Q: A tryptophan on a strand of the target, a transcription termination/antitermination NusG family protein from Mycoplasmopsis felis, lies against a helical minibinder of 94 residues.

The target sequence is MNNFKWYMISTVRGKEKQVLESLNNRIVAENLTHDFDLNAIQDTGAFKMFLKYFLTAKENEKRLNGLDYTTSYINLYPGYIFVKMHMSDPAWFLIRNTQYVTGLVGSSGKGRNLLLLVL

The starting binder is MEIIEEIAQKLIEAPIKIEEQISDDMSEEEKRKKYRLIGKIIKLLEKLAKKLYELYEGGDFSEEGVDALVDETYEELEDLLEDDEEEEEEEEEE

Modelled complex:
């Protein structure tokens, strides 16, 4: 039976995207994909960042004039990414030892998320 | 402790579901309202995590304290979602 739940991973602020990409690569490389719900988020697999997309006034003017434009984004929760997974010991260790990961939320120091792991 | 897990999963899943409602067809004002709601729910999750940590660190991690916090969190979530449901209430009244 699949027992996937959401967890929060704390990261170095500004490195959220790099952590997400690194974790996606590492779970494949270490043969741990079975612990992760790879279909949880259509675009990013098991991992989630909450991004707000918007157009600056300048880029919106380009759009209205039929010119090429670029979309901007803001991370709604800097310093964190989310993952839907089964928290096995190997997966925990993989996450905790990924560059720029600073912990799992709810931990009082050792990567335990008291809020989410108690769940 | 299942009540903590239950509310935490709701607080993560709710903004995901709201995000799925956002489309390129929506006006910028409609998108902004949805993103604002997402942001408020994410802040509520952070608040819950901080308060649970404070209960744990203070040595007062009790069933009563946890139950009160969970109830407060549910009430805040319901209030936030009520604002998003304003349009449906208008149709139901008449």
């Amino acid at each position: 039976m699949n027992n996937f739940k959401w967890y929060m991973i704390s990261t170095v602020r500004g490195k959220e995207k790099q952590v997400l990409e690194s974790l996606n690569n590492r779970i494949v490389a270490e043969n741990l994909t079975h612990d992760f719900d790879l279909n949880a988020i259509q675009d990013t697999g098991a991992f989630k960042m909450f991004l707000k997309y918007f157009l600056t006034a300048k880029e919106n003017e380009k759009r209205l004039n039929g010119l090429d434009y670029t979309t901007s984004y803001i991370n709604l929760y800097p310093g964190y990414i989310f993952v839907k997974m089964h928290m096995s010991d190997p997966a925990w260790f993989l996450i905790r030892n990924t560059q720029y990961v600073t912990g799992l939320v709810g931990s009082s120091g050792k990567g335990r998320n008291l809020l989410l792991l108690v769940l | 402790m299942e009540i903590i897990e239950e509310i935490a999963q709701k607080l993560i899943e709710a903004p995901i579901k709201i995000e799925e409602q956002i489309s390129d067809d929506m006006s910028e004002e409609e998108k902004r309202k949805k993103y604002r709601l997402i942001g408020k729910i994410i802040k509520l999750l952070e608040k819950l995590a901080k308060k649970l940590y404070e209960l744990y660190e203070g040595g007062d991690f009790s069933e009563e304290g946890v139950d009160a916090l969970v109830d407060e969190t549910y009430e805040e979530l319901e209030d936030l979602l009520e604002d998003d449901e304003e349009e449906e209430e208008e149709e139901e009244e008449e």

How do the two meet?

A: The structures are computed, and each change in binding reflects how a prediction rates that variant's interface, with nothing measured. The tryptophan is W6. The binder's first helix runs across it and the target's K5, I41, K48, F50 and F82, while the second reaches K52, L76 and Y77. Each variant builds on the best design so far, the reference, and is compared with it.

Q: Does the E5D variant outperform the reference?

A: No, they are predicted to perform alike, so the reference stays. In the first helix, E5 forms a salt bridge with the target's K5 and touches L119. The shorter aspartate loses both and meets S107 as the binder shifts. Contacts gained elsewhere may offset those lost.

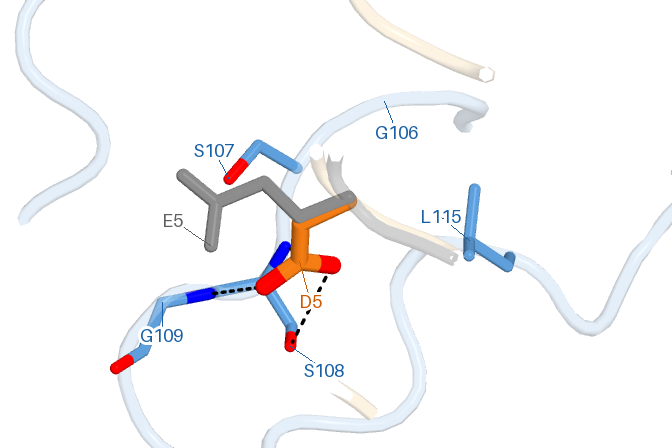
E5D near the target's S107, with the old binder laid onto the new pose, the old side chain gray, the new one orange and target residues blue. The close-ups each come from a single predicted structure, whose polar contacts are dashed; some don't hold up in repeat predictions, and the text doesn't count them.

Q: What's the binding verdict on M1S with P15M?

A: Favorable: stronger predicted binding, and this becomes the reference. The terminal M1 only grazes the target's L119, and serine makes no lasting contact. In the first helix, P15 rests on the target's F50, whereas methionine reaches F82 too, with the binder repositioned. A flexible, nonpolar side chain suits those rings, and removing proline may steady the helix, but neither substitution is tested alone.

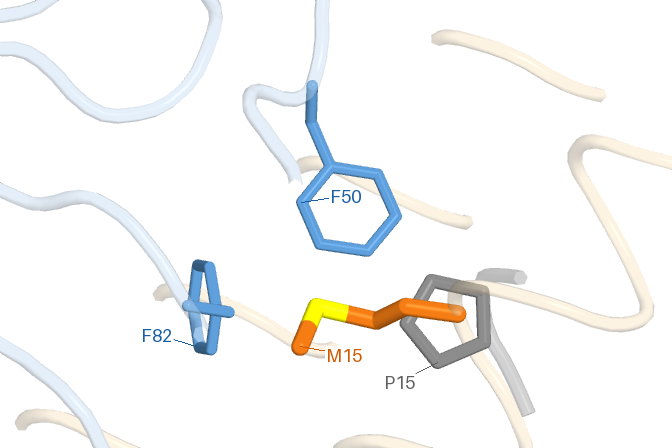
P15M with the target's F50 and F82.

Q: Is the A49V variant predicted to bind the target more strongly?

A: No, it appears comparable and is set aside. A49, in the second helix, has no consistent partner. Valine reaches the target's V105 as the pose moves, but this nonpolar contact seems to add little.

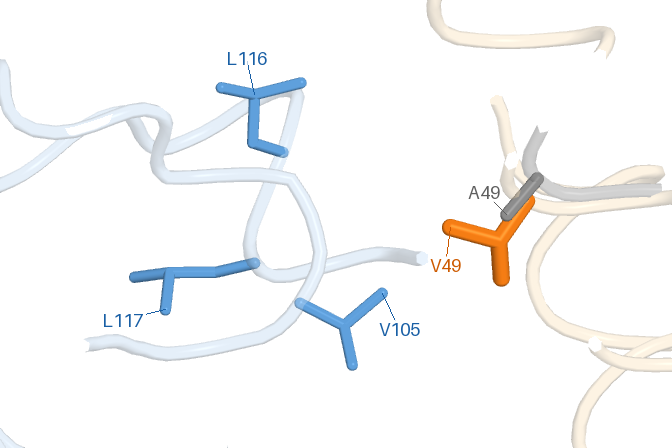
A49V with the target's V105, L116 and L117.

Q: If we introduced E5M and Y35L, should we expect the binder to improve?

A: No, expect a decline, so the pair is dropped. M5 trades the salt bridge for nonpolar contact with the target's K5, Y7 and L119. In the second helix, Y35 lies along the target's K52 and hydrogen bonds to the backbone of Y53, while leucine only skims that area. The binder shifts and its I38 leaves the target's L76. This variant alone cannot assign the blame.

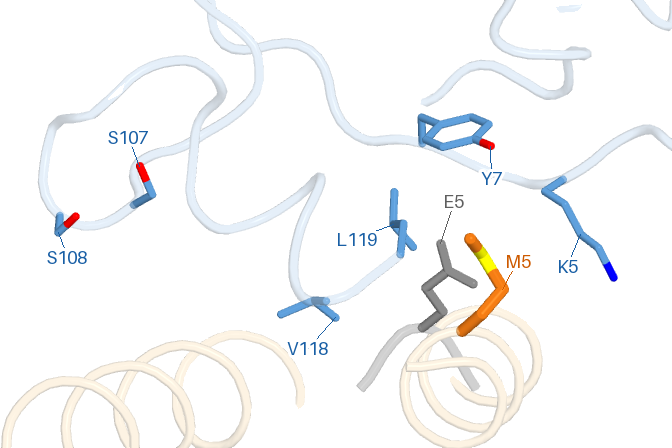
E5M with the target's K5, Y7 and L119.

Q: Does F61Y outperform the reference?

A: No, the prediction puts them level, and F61 stays. Neither ring holds a contact with the target from this binder loop. The hydrogen bond from the binder's Y35 to the target's Y53 also disappears, apparently at no cost.

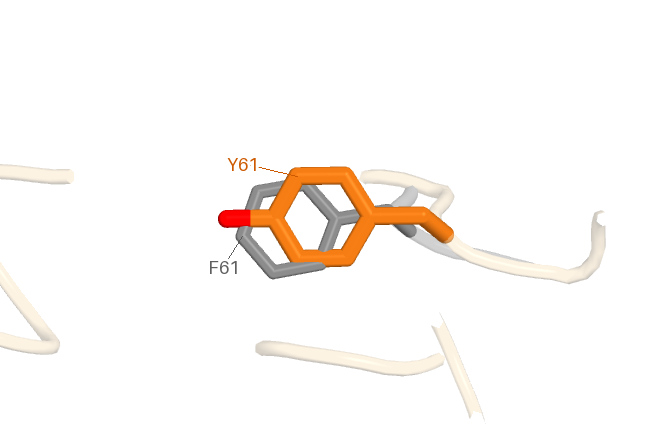
F61Y, with no target residue close enough to draw.

Q: What's the verdict on E5M alone?

A: Favorable: binding is predicted to strengthen, and M5 joins the reference. The salt bridge to the target's K5 gives way, in a shifted pose, to packing against K5 and Y7. Methionine can cover both the lysine's hydrocarbon stem and the tyrosine ring, which may be worth more than an exposed charge pair. This also points to Y35L as the liability in the earlier combination.

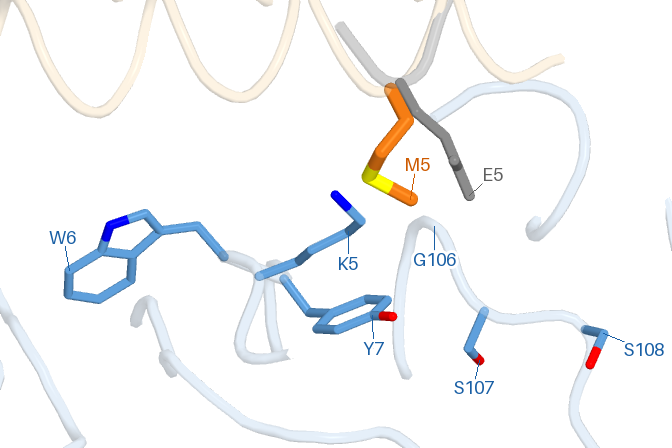
E5M with the target's K5, W6 and Y7.

Q: Is E19D predicted to bind more strongly?

A: Yes, it appears to, and it is carried forward. E19, in the first helix, forms a salt bridge with the target's K48. Aspartate keeps that bridge and also settles against F50. The shorter side chain plausibly holds the same charge in a snugger fit.

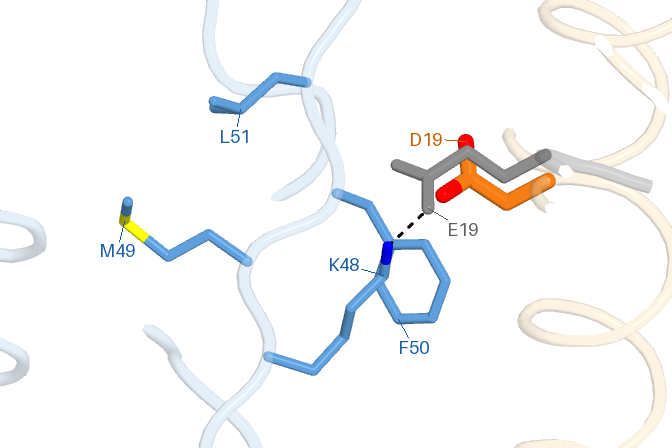
E19D with the target's K48 and F50.

Q: If we introduced R32N, should we expect improvement?

A: No, expect no meaningful change, so R32 remains. This second-helix arginine has no stable hold on the target, and asparagine merely brushes K52. Removing a positive charge near that lysine seems to matter little.

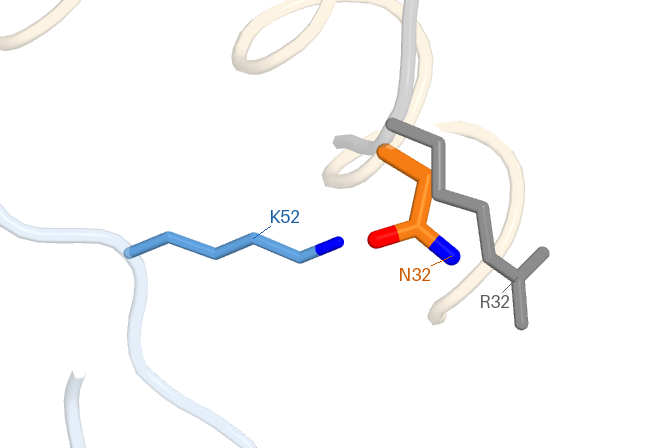
R32N with the target's K52.

Q: Does D83V outperform the reference?

A: No, they are predicted to perform alike, and it is not kept. Position 83 is in the binder's third helix, where neither the acid nor the nonpolar valine engages the target.

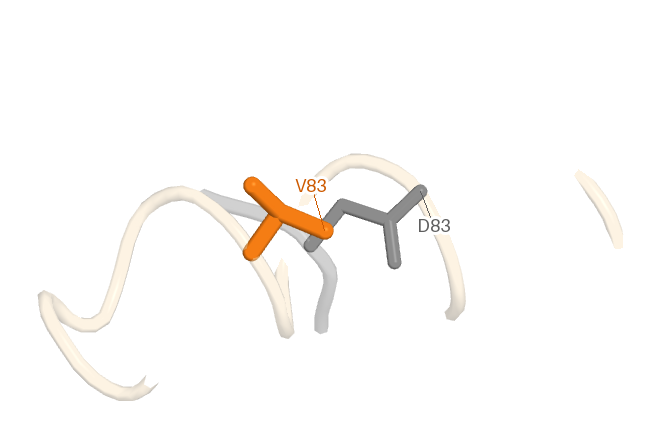
D83V, with no target residue in drawing range.

Q: What's the verdict on I42Y with L52F?

A: Unfavorable: weaker predicted binding, so both are discarded. In the second helix, I42 nestles against the target's L76 and Y77. Tyrosine keeps Y77 but leaves L76 for M8 and F82. The binder shifts, and its M15 loses F82 while its I38 loses L76. Farther along that helix, the binder's L52 grazes the target's L116, and phenylalanine makes no lasting contact. The ring at 42 may displace its neighbors, though the two effects are not separated.

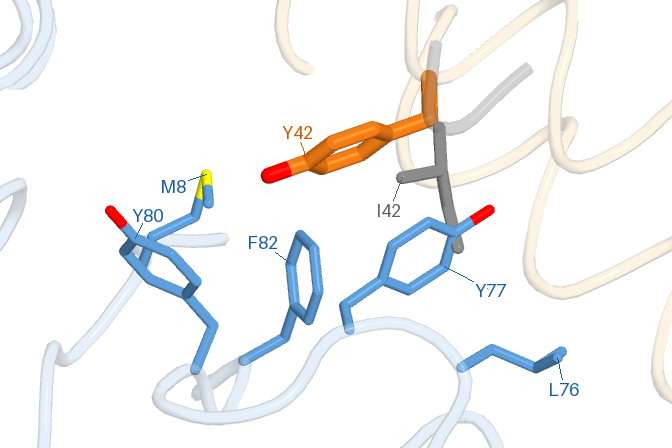
I42Y with the target's M8, L76, Y77 and F82.

Q: Is F61Y predicted to bind more strongly on the present reference?

A: No, it appears comparable and is left out. The loop residue still has no steady partner. The binder's A49 and Y56 pick up the target's L119 and L115, respectively, without evident benefit.

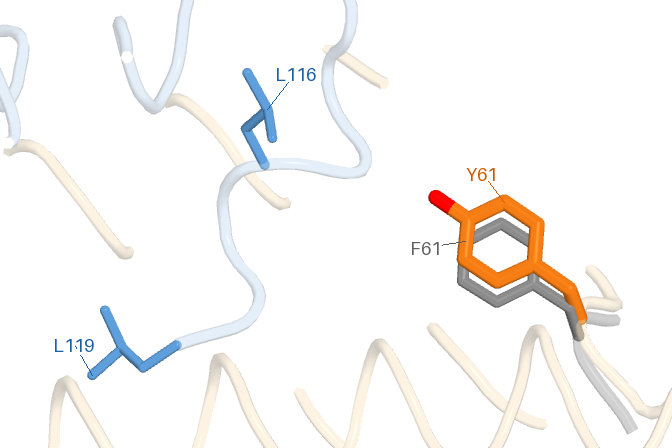
F61Y with the target's L116 and L119.

Q: If we introduced A49L, should we expect improvement?

A: No, expect much the same binding, so alanine stays. A49 now just grazes the target's L115, whereas leucine reaches M8 and V105. As with valine, there seems to be room for a larger nonpolar group, but little reward.

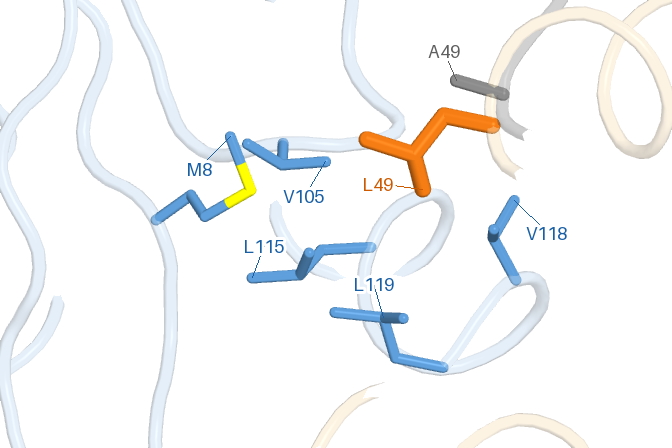
A49L with the target's M8, V105 and L115.

Q: Does Y35H with I42L outperform the reference?

A: No, it is predicted to underperform, and neither is kept. Histidine retains Y35's contact with the target's K52 and adds L76. Leucine at 42 keeps Y77 but loses L76, and the binder's M5 slips off the target's Y7. Leucine matches isoleucine in size but branches differently, so shape may matter, though the histidine could equally be responsible.

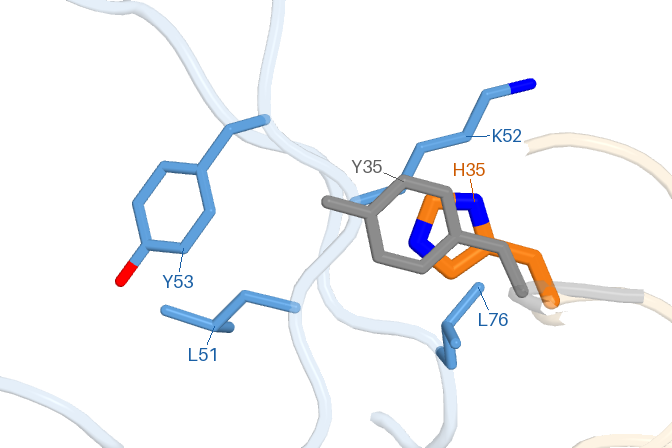
Y35H with the target's K52, Y53 and L76.

Q: What's the verdict on I42W?

A: Unfavorable: predicted binding weakens, and I42 stays. Tryptophan spreads over the target's M8, Y77, Y80 and F82 but gives up L76. The pose shifts much as with tyrosine: the binder's M15 moves from F82 to Y77, and its I38 leaves L76. Its I16 also loses the target's I41. With no second substitution involved, this suggests that a large ring here unsettles the surrounding fit.

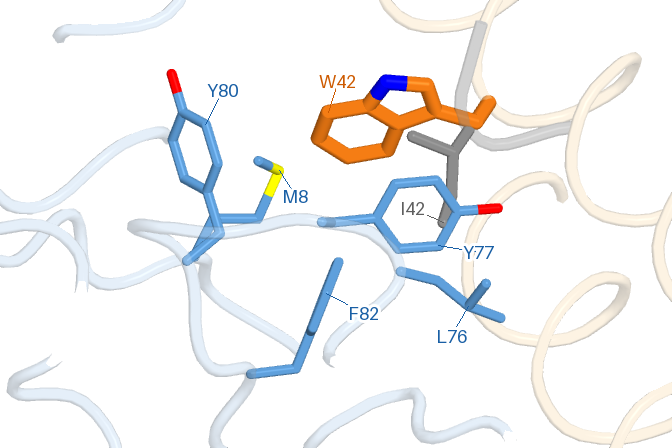
I42W with the target's M8, L76, Y77, Y80 and F82.

Q: Is A8Y with I18A predicted to bind more strongly?

A: No, it appears comparable, and the reference is unchanged. Neither first-helix position holds a contact with the target in the reference or the variant, which may be why adding bulk at one and removing it at the other goes unnoticed.

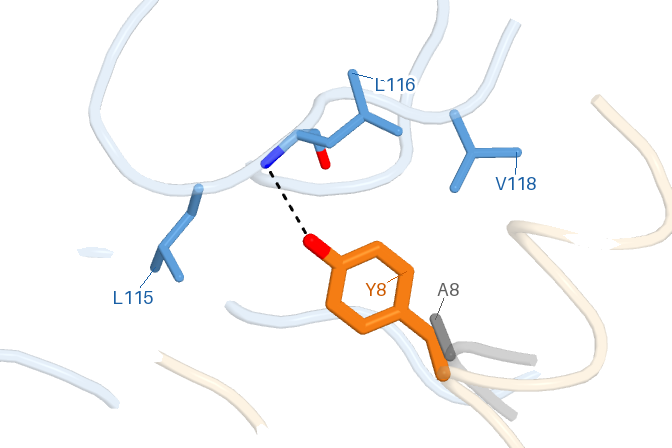
A8Y with the target's L115, L116 and V118.

Q: If we introduced L45V, should we expect improvement?

A: No, expect no real change, so L45 remains. From the second helix it presses on the target's M8, while the shorter valine only skims M8 and Y77. The binder's E46 also loses its hydrogen bond to Y77. The contacts do not explain why these losses are tolerated.

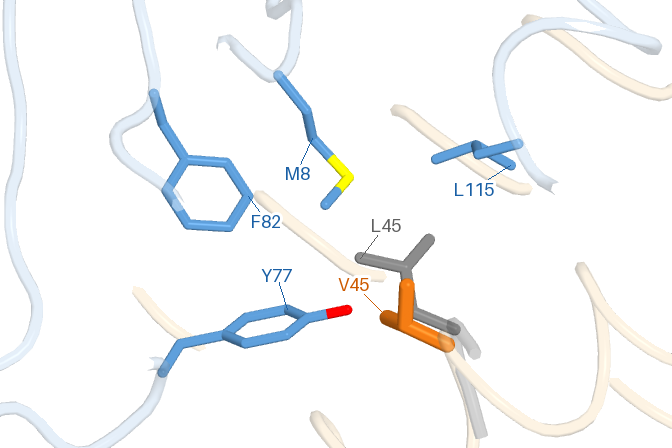
L45V with the target's M8 and Y77.

Q: Does I12M outperform the reference?

A: No, it is predicted to underperform and is dropped. Both side chains reach from the first helix to the target's W6 and F82, though the binder's I16 now loses the target's I41. The contacts explain little else. Perhaps branched isoleucine fills the space by these rings more firmly than flexible methionine.

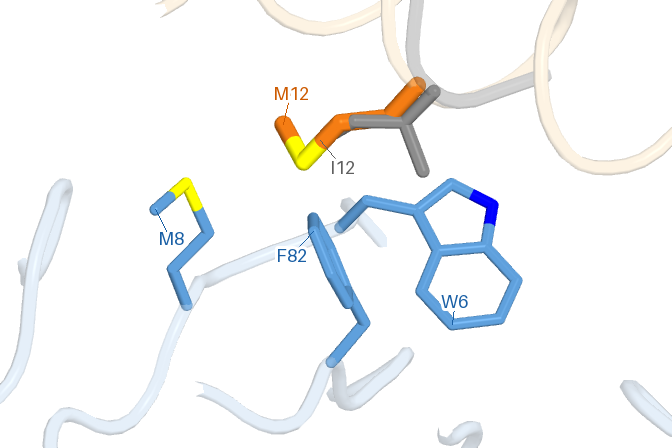
I12M with the target's W6, M8 and F82.

Q: What's the verdict on I16F?

A: Strongly unfavorable: predicted binding is far weaker, so I16 stays. This first-helix isoleucine fits among the target's W6, I41 and F50. Phenylalanine touches them all and adds K48, so lost partners do not explain the drop. The rigid ring may be too bulky for the space, and might crowd the lysine that pairs with the binder's D19.

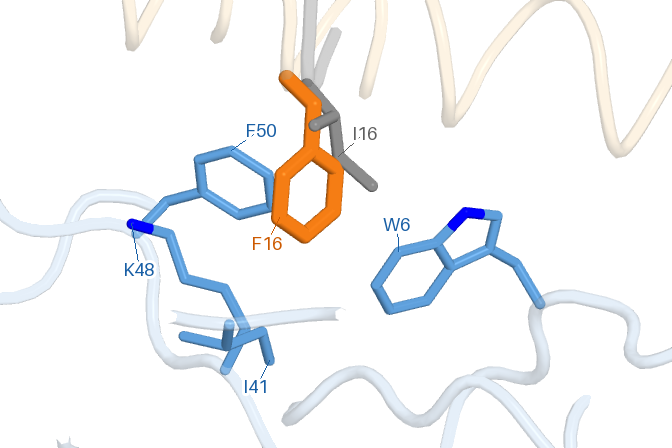
I16F with the target's W6, I41, K48 and F50.

Q: Which design comes out best overall?

A: The one carrying M1S, E5M, P15M and E19D. It is predicted to bind far better than the start, with a confidently modelled interface.

Its sequence is SEIIMEIAQKLIEAMIKIDEQISDDMSEEEKRKKYRLIGKIIKLLEKLAKKLYELYEGGDFSEEGVDALVDETYEELEDLLEDDEEEEEEEEEE

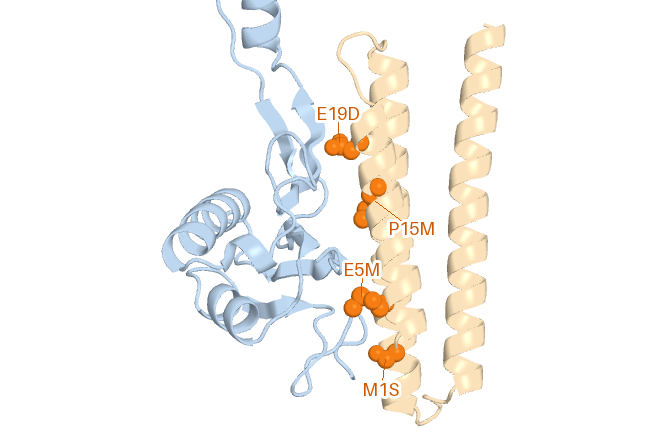
The final complex, with the target pale blue, the binder pale orange and the side chains that differ from the start as orange spheres.

Q: What does this target want from a binder?

A: The predictions favor aliphatic side chains fitted against its aromatic patch. On the binder's first helix, that means isoleucine at 12 and 16 beside the target's W6, methionine at 5 against K5 and Y7, and probably methionine at 15 across F50 and F82. Aspartate at 19 is preferred to glutamate for pairing with the target's K48, and the binder's Q9 hydrogen bonds to the backbone of W6 in both the starting and final designs.

On the second helix, they favor keeping I42 against the target's L76 and Y77, and Y35 along K52. The binder's I38, L45, E46 and L48 complete that face, although 45 tolerates valine. The substitutions tried at binder positions 8, 18, 32, 49, 61 and 83 offer no predicted gain.

The predictions argue against large rings at 42 and especially 16, methionine at 12, and probably leucine at 35. At 16 and 42, touching more of the target appears to count for less than fitting the space.